# Reading a Thioredoxin Minibinder, Side Chain by Side Chain

The starting design is a 66-residue minibinder that rests its second and third helices against a thioredoxin from an unclassified Spirochaetota bacterium.

Target: MAEIIHTTDSNFESDVSDSDKLVIVDLWAEWCGPCKMIEPIIEDIANQYEDKIKILKLDVDANQETPIKYGVMNIPTLLFFKNGKEVNRVIGAYPKNHLMKIVEEHL

Starting binder: GLEEFFRILERVASSPKFRGSSAARFAKNGVLLAKNAKSEEERRELLRKTYETHGKDYERLARKIQ

Modelled complex:
Amino acid sequence: MAEIIHTTDSNFESDVSDSDKLVIVDLWAEWCGPCKMIEPIIEDIANQYEDKIKILKLDVDANQETPIKYGVMNIPTLLFFKNGKEVNRVIGAYPKNHLMKIVEEHL
Amino acid sequence: GLEEFFRILERVASSPKFRGSSAARFAKNGVLLAKNAKSEEERRELLRKTYETHGKDYERLARKIQ
């Protein structure tokens, strides 16, 4: 299973930069029903791409600076980083096969 | 419909109960985009997309204001 880390505003830049893997950032909040609905899909992707990806979760109610910095205006949002640089994003809840195609484009 | 949902977004965006929360910030963004839409069709599409994703979330949050 890929590494899943609950990151913070303080740790975010280090957490996206400290790996040569594709880093997927799940921005969520407790009030967000669709965020909870995609959680099993994120876990399935973590299982399928184990050593090829790293997953970060960021609670946007506890961590307000990062969403502002990256212009995140809706959740769920997935940010995709490679070598500390954002390479893609997905806004909204999508089926697993849609997300897998995007993951594979950036491996 | 969508006009009632727009009013729900406005209530969450301006409520002291949700001040500073991500729910209020994202609701404010949705209201601003809808107000600045270039056509009624664009406005309804923006609201429809938000409603599909968060209609239940914002309806639940708005009930907490009353």

Binder S22, A23, F26, H54, D57, Y58 and L61 surround the target's W31. Binder helix 2 also meets target V60, D61, Q64 and M73, while helix 3 hydrogen-bonds to the target backbone at W31, G33 and I75.

All structures and binding effects here are computed, and none has been tested experimentally. Each mutant carries replacements in the binder and is compared with the current lead, initially the starting design.

## Mutant 1

True or false: does H to Q at position 54 weaken binding?

Prediction: True, it becomes weaker. In helix 3, glutamine keeps histidine's hydrogen bond to the target's I75 backbone but trades contact with P34 for N74 and I75. The flexible amide may fit less well than the ring.

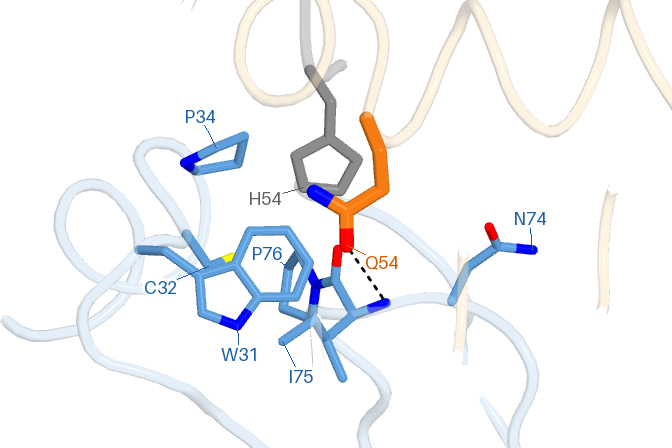
H to Q at position 54 near target W31, P34, N74 and I75, with the old side chain gray, the new one orange and target residues blue. Dashes in these pictures mark polar contacts in a single prediction; the text follows the consensus of the predictions, so the two can differ.

## Mutant 2

What outcome is expected from G to H at position 30?

Prediction: Likely comparable to the current lead, which stays. This helix 2 glycine has no lasting target contact, and histidine only grazes target M73 and N74, apparently too lightly to matter.

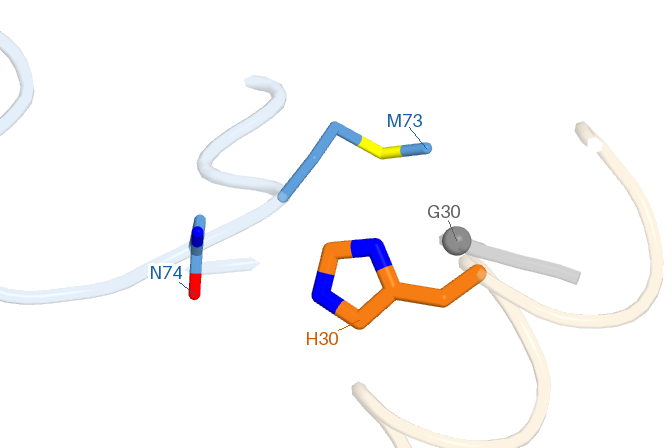
G to H at position 30 beside target M73 and N74.

## Mutant 3

Do R to L at position 25 and N to A at position 29 together compromise binding?

Prediction: Yes, severely. In helix 2, leucine loses arginine's hydrogen bonds to target Q64 and the V60 backbone and finds no stable partner. Alanine largely withdraws from target M73. This mutant alone cannot apportion the blame.

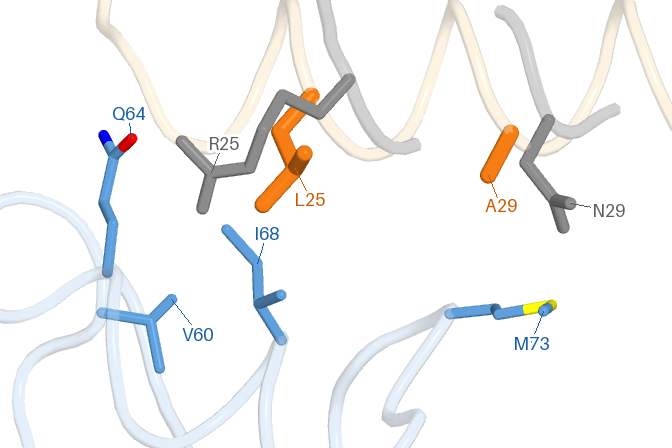
R to L at position 25 and N to A at position 29, with target V60, Q64, I68 and M73.

## Mutant 4

Would N to A at position 29 alone bind better or worse?

Prediction: Neither; about the same. Asparagine's packing against target M73 seems dispensable, which points to L25, alone or combined with A29, as the previous mutant's problem. The current lead stays.

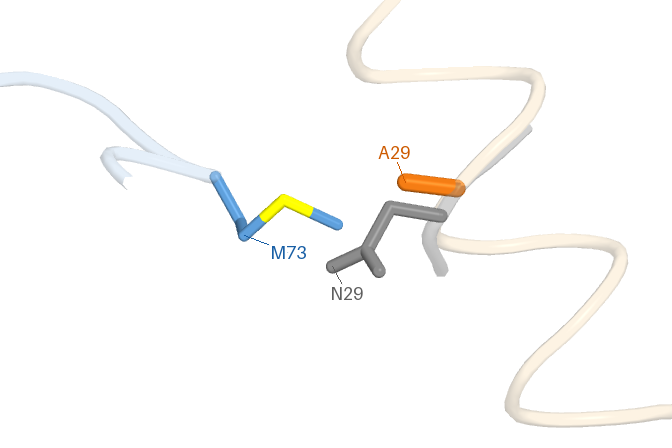
N to A at position 29 beside target M73.

## Mutant 5

Does binding get worse or better with G to H at position 30 plus T to I at position 53?

Prediction: Better, most likely, and this becomes the current lead. Histidine now lies against target M73 and hydrogen-bonds to its backbone and to N74. In helix 3, threonine only skimmed target P34 and I75, whereas the larger, nonpolar isoleucine sits against N74 and G92. Binder L33 also reaches target M73.

Since H30 alone made little difference, I53 appears necessary for the gain, perhaps partly by helping H30 settle.

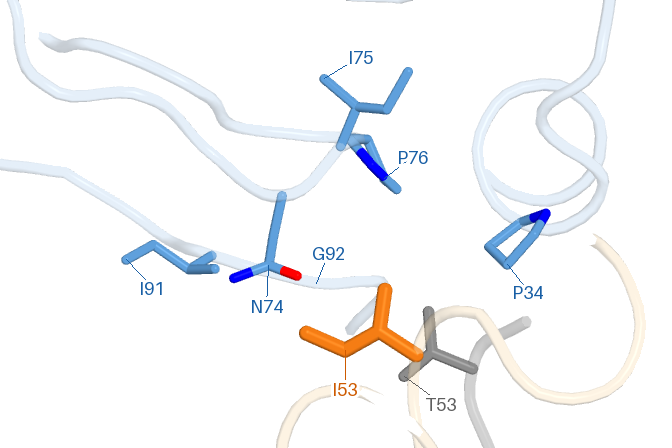
T to I at position 53 near target P34, N74, I75 and G92.

## Mutant 6

True or false: does R to L at position 25 weaken the current lead?

Prediction: False, binding strengthens, and this mutant takes over as lead. Leucine gives up the hydrogen bond to the target's V60 backbone but nestles against Q64 and nonpolar I68, while binder F26 gains target P67. Leucine found no such seat in mutant 3, so its value seems to depend on the surrounding binder residues.

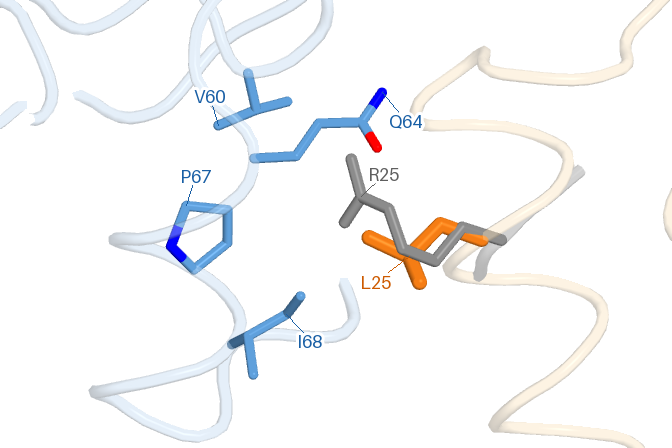
R to L at position 25 near target V60, Q64, P67 and I68.

## Mutant 7

What outcome is expected from S to D at position 21 with Y to F at position 58?

Prediction: Likely much impaired. Loop position 21 only brushes target D61 and Q64 either way, but aspartate brings negative charge near D61. In helix 3, phenylalanine loses most of tyrosine's contact with target W31, and binder F26 loses target P67. Either replacement could be responsible.

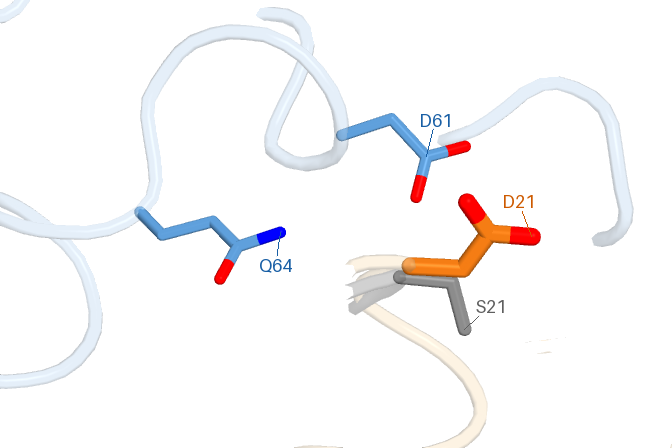
S to D at position 21 near target D61 and Q64.

## Mutant 8

Does L to M at position 25 compromise binding?

Prediction: Yes, it does. Methionine meets the same target residues, Q64 and I68, so the contacts offer no explanation. Leucine's branched, less flexible shape may simply fit better.

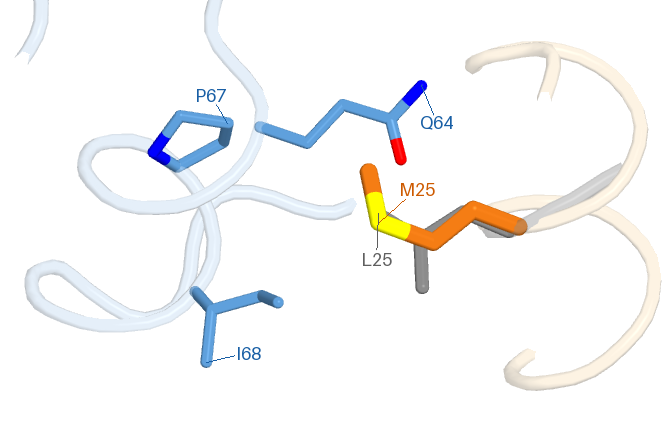
L to M at position 25 near target Q64, P67 and I68.

## Mutant 9

Would D to Y at position 57 bind better or worse?

Prediction: Far worse, with no reliable bound arrangement. Aspartate in helix 3 fits against target W31 and C32 and hydrogen-bonds to the G33 backbone. A bulky ring probably cannot reproduce that close polar fit.

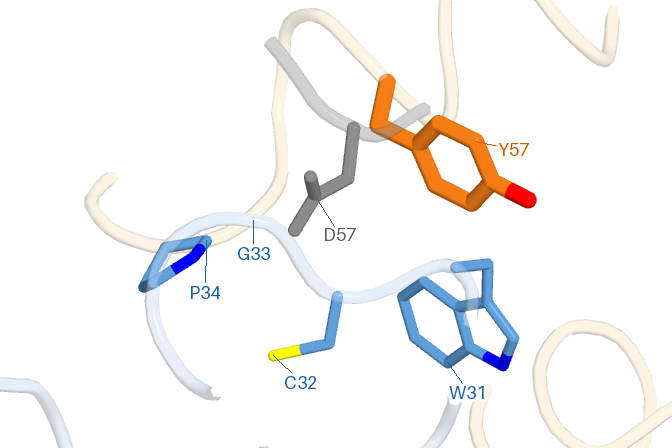
D to Y at position 57 near target W31, C32 and G33.

## Mutant 10

Does binding get worse or better with L to K at position 33?

Prediction: Worse, most likely. Both side chains reach target M73 from helix 2, but charged lysine is plausibly a poorer partner than leucine for a greasy methionine.

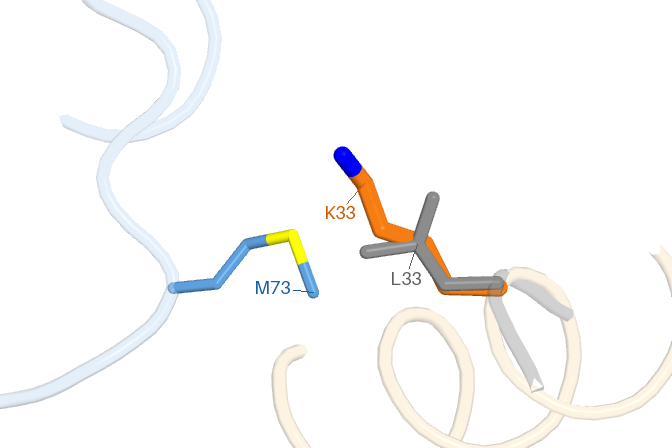
L to K at position 33 beside target M73.

## Mutant 11

True or false: does H to N at position 54 weaken binding?

Prediction: False, it strengthens, making this the current lead. Asparagine keeps the contact with target W31 and the hydrogen bond to the I75 backbone, while shedding packing against N74 and I75. Fewer contacts do not explain a gain. A short amide may make that bond more comfortably than histidine or the longer glutamine, though glutamine was tried in an earlier design.

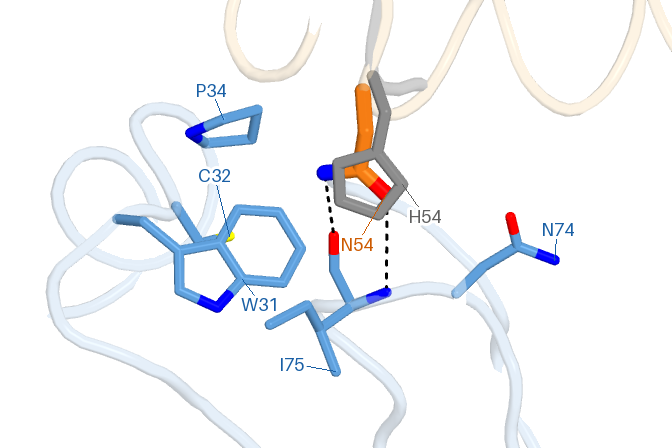
H to N at position 54 near target W31, N74 and I75.

## Mutant 12

What outcome is expected from R to E at position 60?

Prediction: Likely comparable to the current lead, which stays. Glutamate reverses the charge at this helix 3 site and drops arginine's hydrogen bond to the target's W31 backbone, suggesting that the bond contributes little.

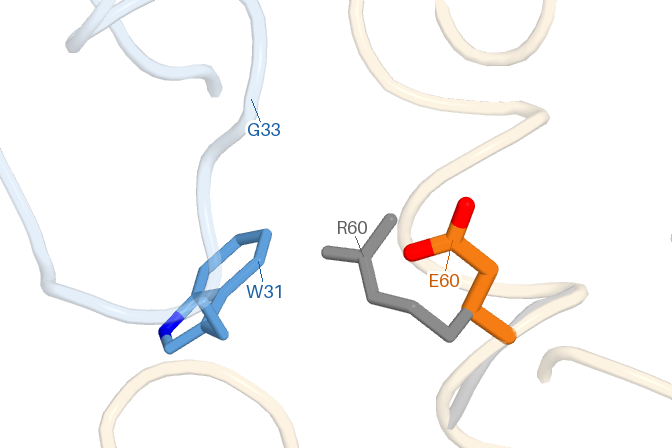
R to E at position 60 near target W31 and G33.

## Mutant 13

Do L to A at position 33 and D to K at position 57 together compromise binding?

Prediction: Yes, severely, and the binder cannot be placed with confidence. Alanine removes most of the side chain that covered target M73. Long, positive lysine is ill suited to aspartate's role at the target's G33 backbone. Mutant 9 casts suspicion on position 57, but neither replacement is tested alone.

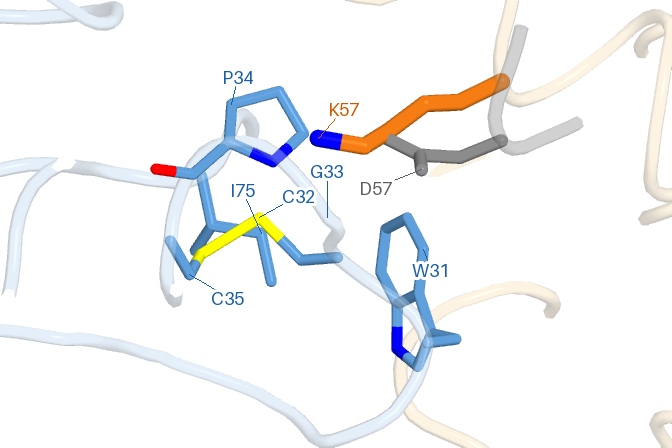
D to K at position 57 near target W31, C32 and G33.

## Mutant 14

Would L to F at position 25 bind better or worse?

Prediction: Much worse. Phenylalanine leaves target Q64 and I68 for W31 and V60. The ring may be too large for leucine's seat, so being nonpolar is apparently not enough.

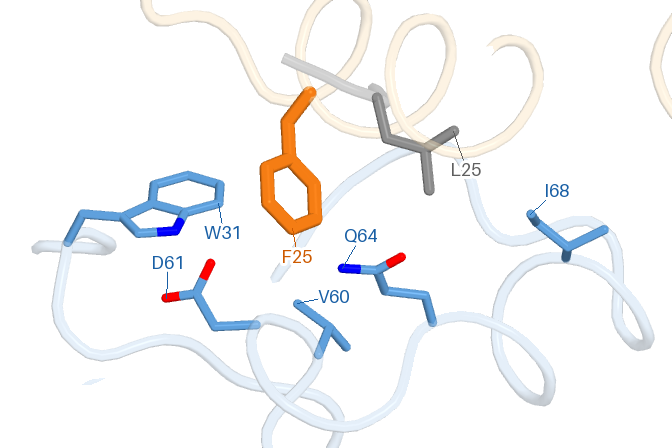
L to F at position 25 among target W31, V60, Q64 and I68.

## Mutant 15

Does binding get worse or better with R to Q at position 60?

Prediction: Most likely neither, so the current lead stays. Neutral glutamine, like glutamate, lets go of the target's W31 backbone at no evident cost.

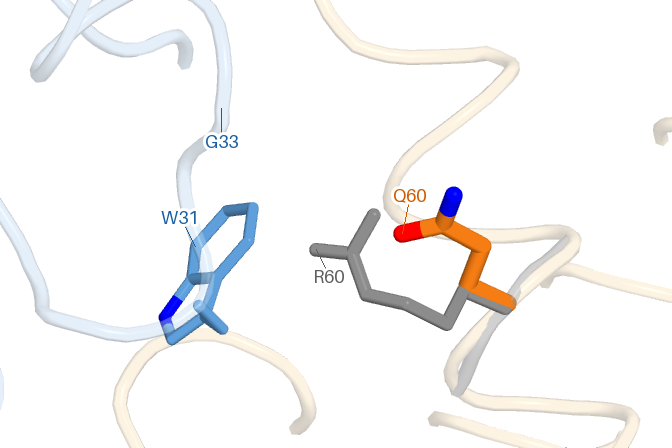
R to Q at position 60 near target W31 and G33.

## Mutant 16

True or false: does F to Y at position 26 weaken binding?

Prediction: False; it barely shifts, and the current lead stays. This helix 2 ring keeps target W31, V60 and M73 but loses P67 and I75, while binder L25 slips off target Q64 and I68. The contacts do not show why those losses are tolerated.

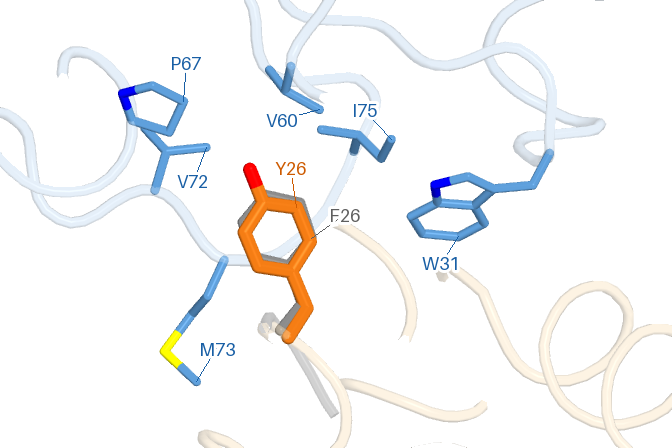
F to Y at position 26 among target W31, V60, P67, M73 and I75.

## Mutant 17

What outcome is expected from T to V at position 50?

Prediction: Likely comparable, leaving the current lead in place. Both similarly sized side chains only skim target N74 from helix 3, so the hydroxyl seems unimportant.

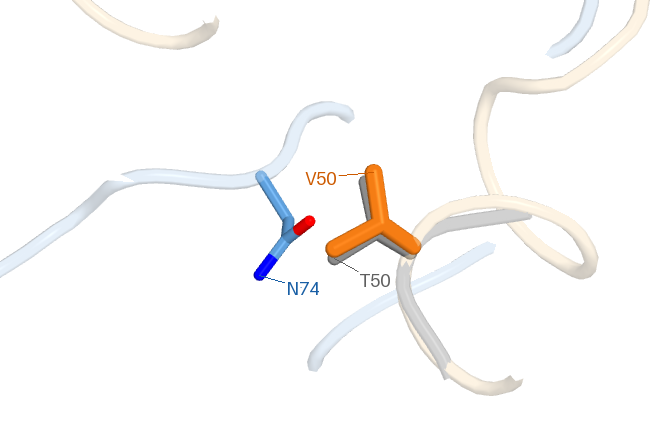
T to V at position 50 beside target N74.

## Mutant 18

Does A to Y at position 23 compromise binding?

Prediction: Yes, heavily. Tyrosine in helix 2 still touches target W31, but binder N54 and L61 lose that residue, and binder L25 loses target Q64. The ring probably crowds a space that alanine fits neatly.

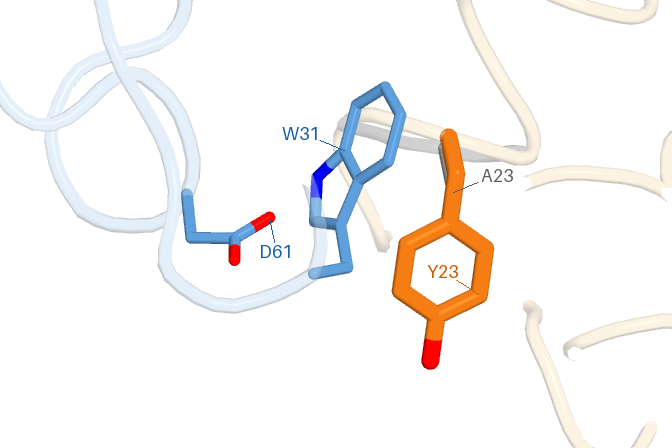
A to Y at position 23 near target W31 and D61.

## Mutant 19

Would R to V at position 60 bind better or worse?

Prediction: Neither; about the same, so it is not kept. Small, nonpolar valine also forgoes the bond to the target's W31 backbone, with no lasting contact in exchange.

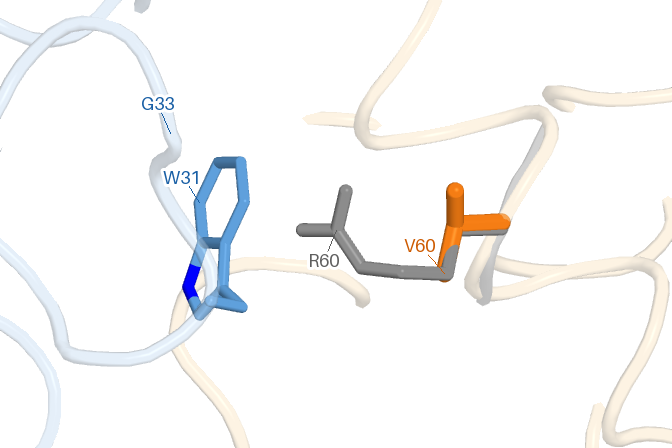
R to V at position 60 near target W31 and G33.

## What this target wants

The best design is mutant 11, which carries L25, H30, I53 and N54. It has a confidently modelled interface and is predicted to bind far better than the start.

Final binder: GLEEFFRILERVASSPKFRGSSAALFAKNHVLLAKNAKSEEERRELLRKTYEINGKDYERLARKIQ

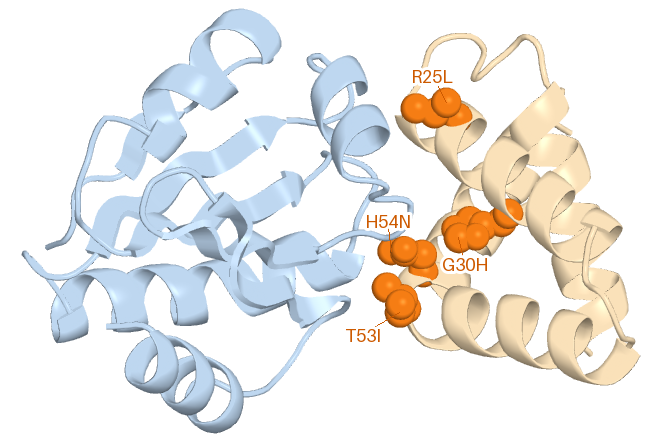
The final complex, with the target pale blue, the binder pale orange and side chains differing from the start as orange spheres.

The predictions favor a close fit around target W31, with a small binder residue at 23, an aromatic ring at 26, a short amide at 54 and aspartate at 57. The last two also bond to the target backbone at I75 and G33. Binder S22, never varied, hydrogen-bonds to target W31 and D61.

Around target M73, N74 and G92, they favor histidine at 30 paired with isoleucine at 53, and nonpolar leucine at 33. With these present, leucine at 25 suits target Q64 and I68. Binder positions 29, 50 and 60 tolerate the single replacements tried.

The predictions argue against bulky rings at binder positions 23, 25 and 57, methionine at 25, lysine at 33 and glutamine at 54. They also disfavor the binder pairs D21 with F58 and A33 with K57, whose individual effects remain unresolved.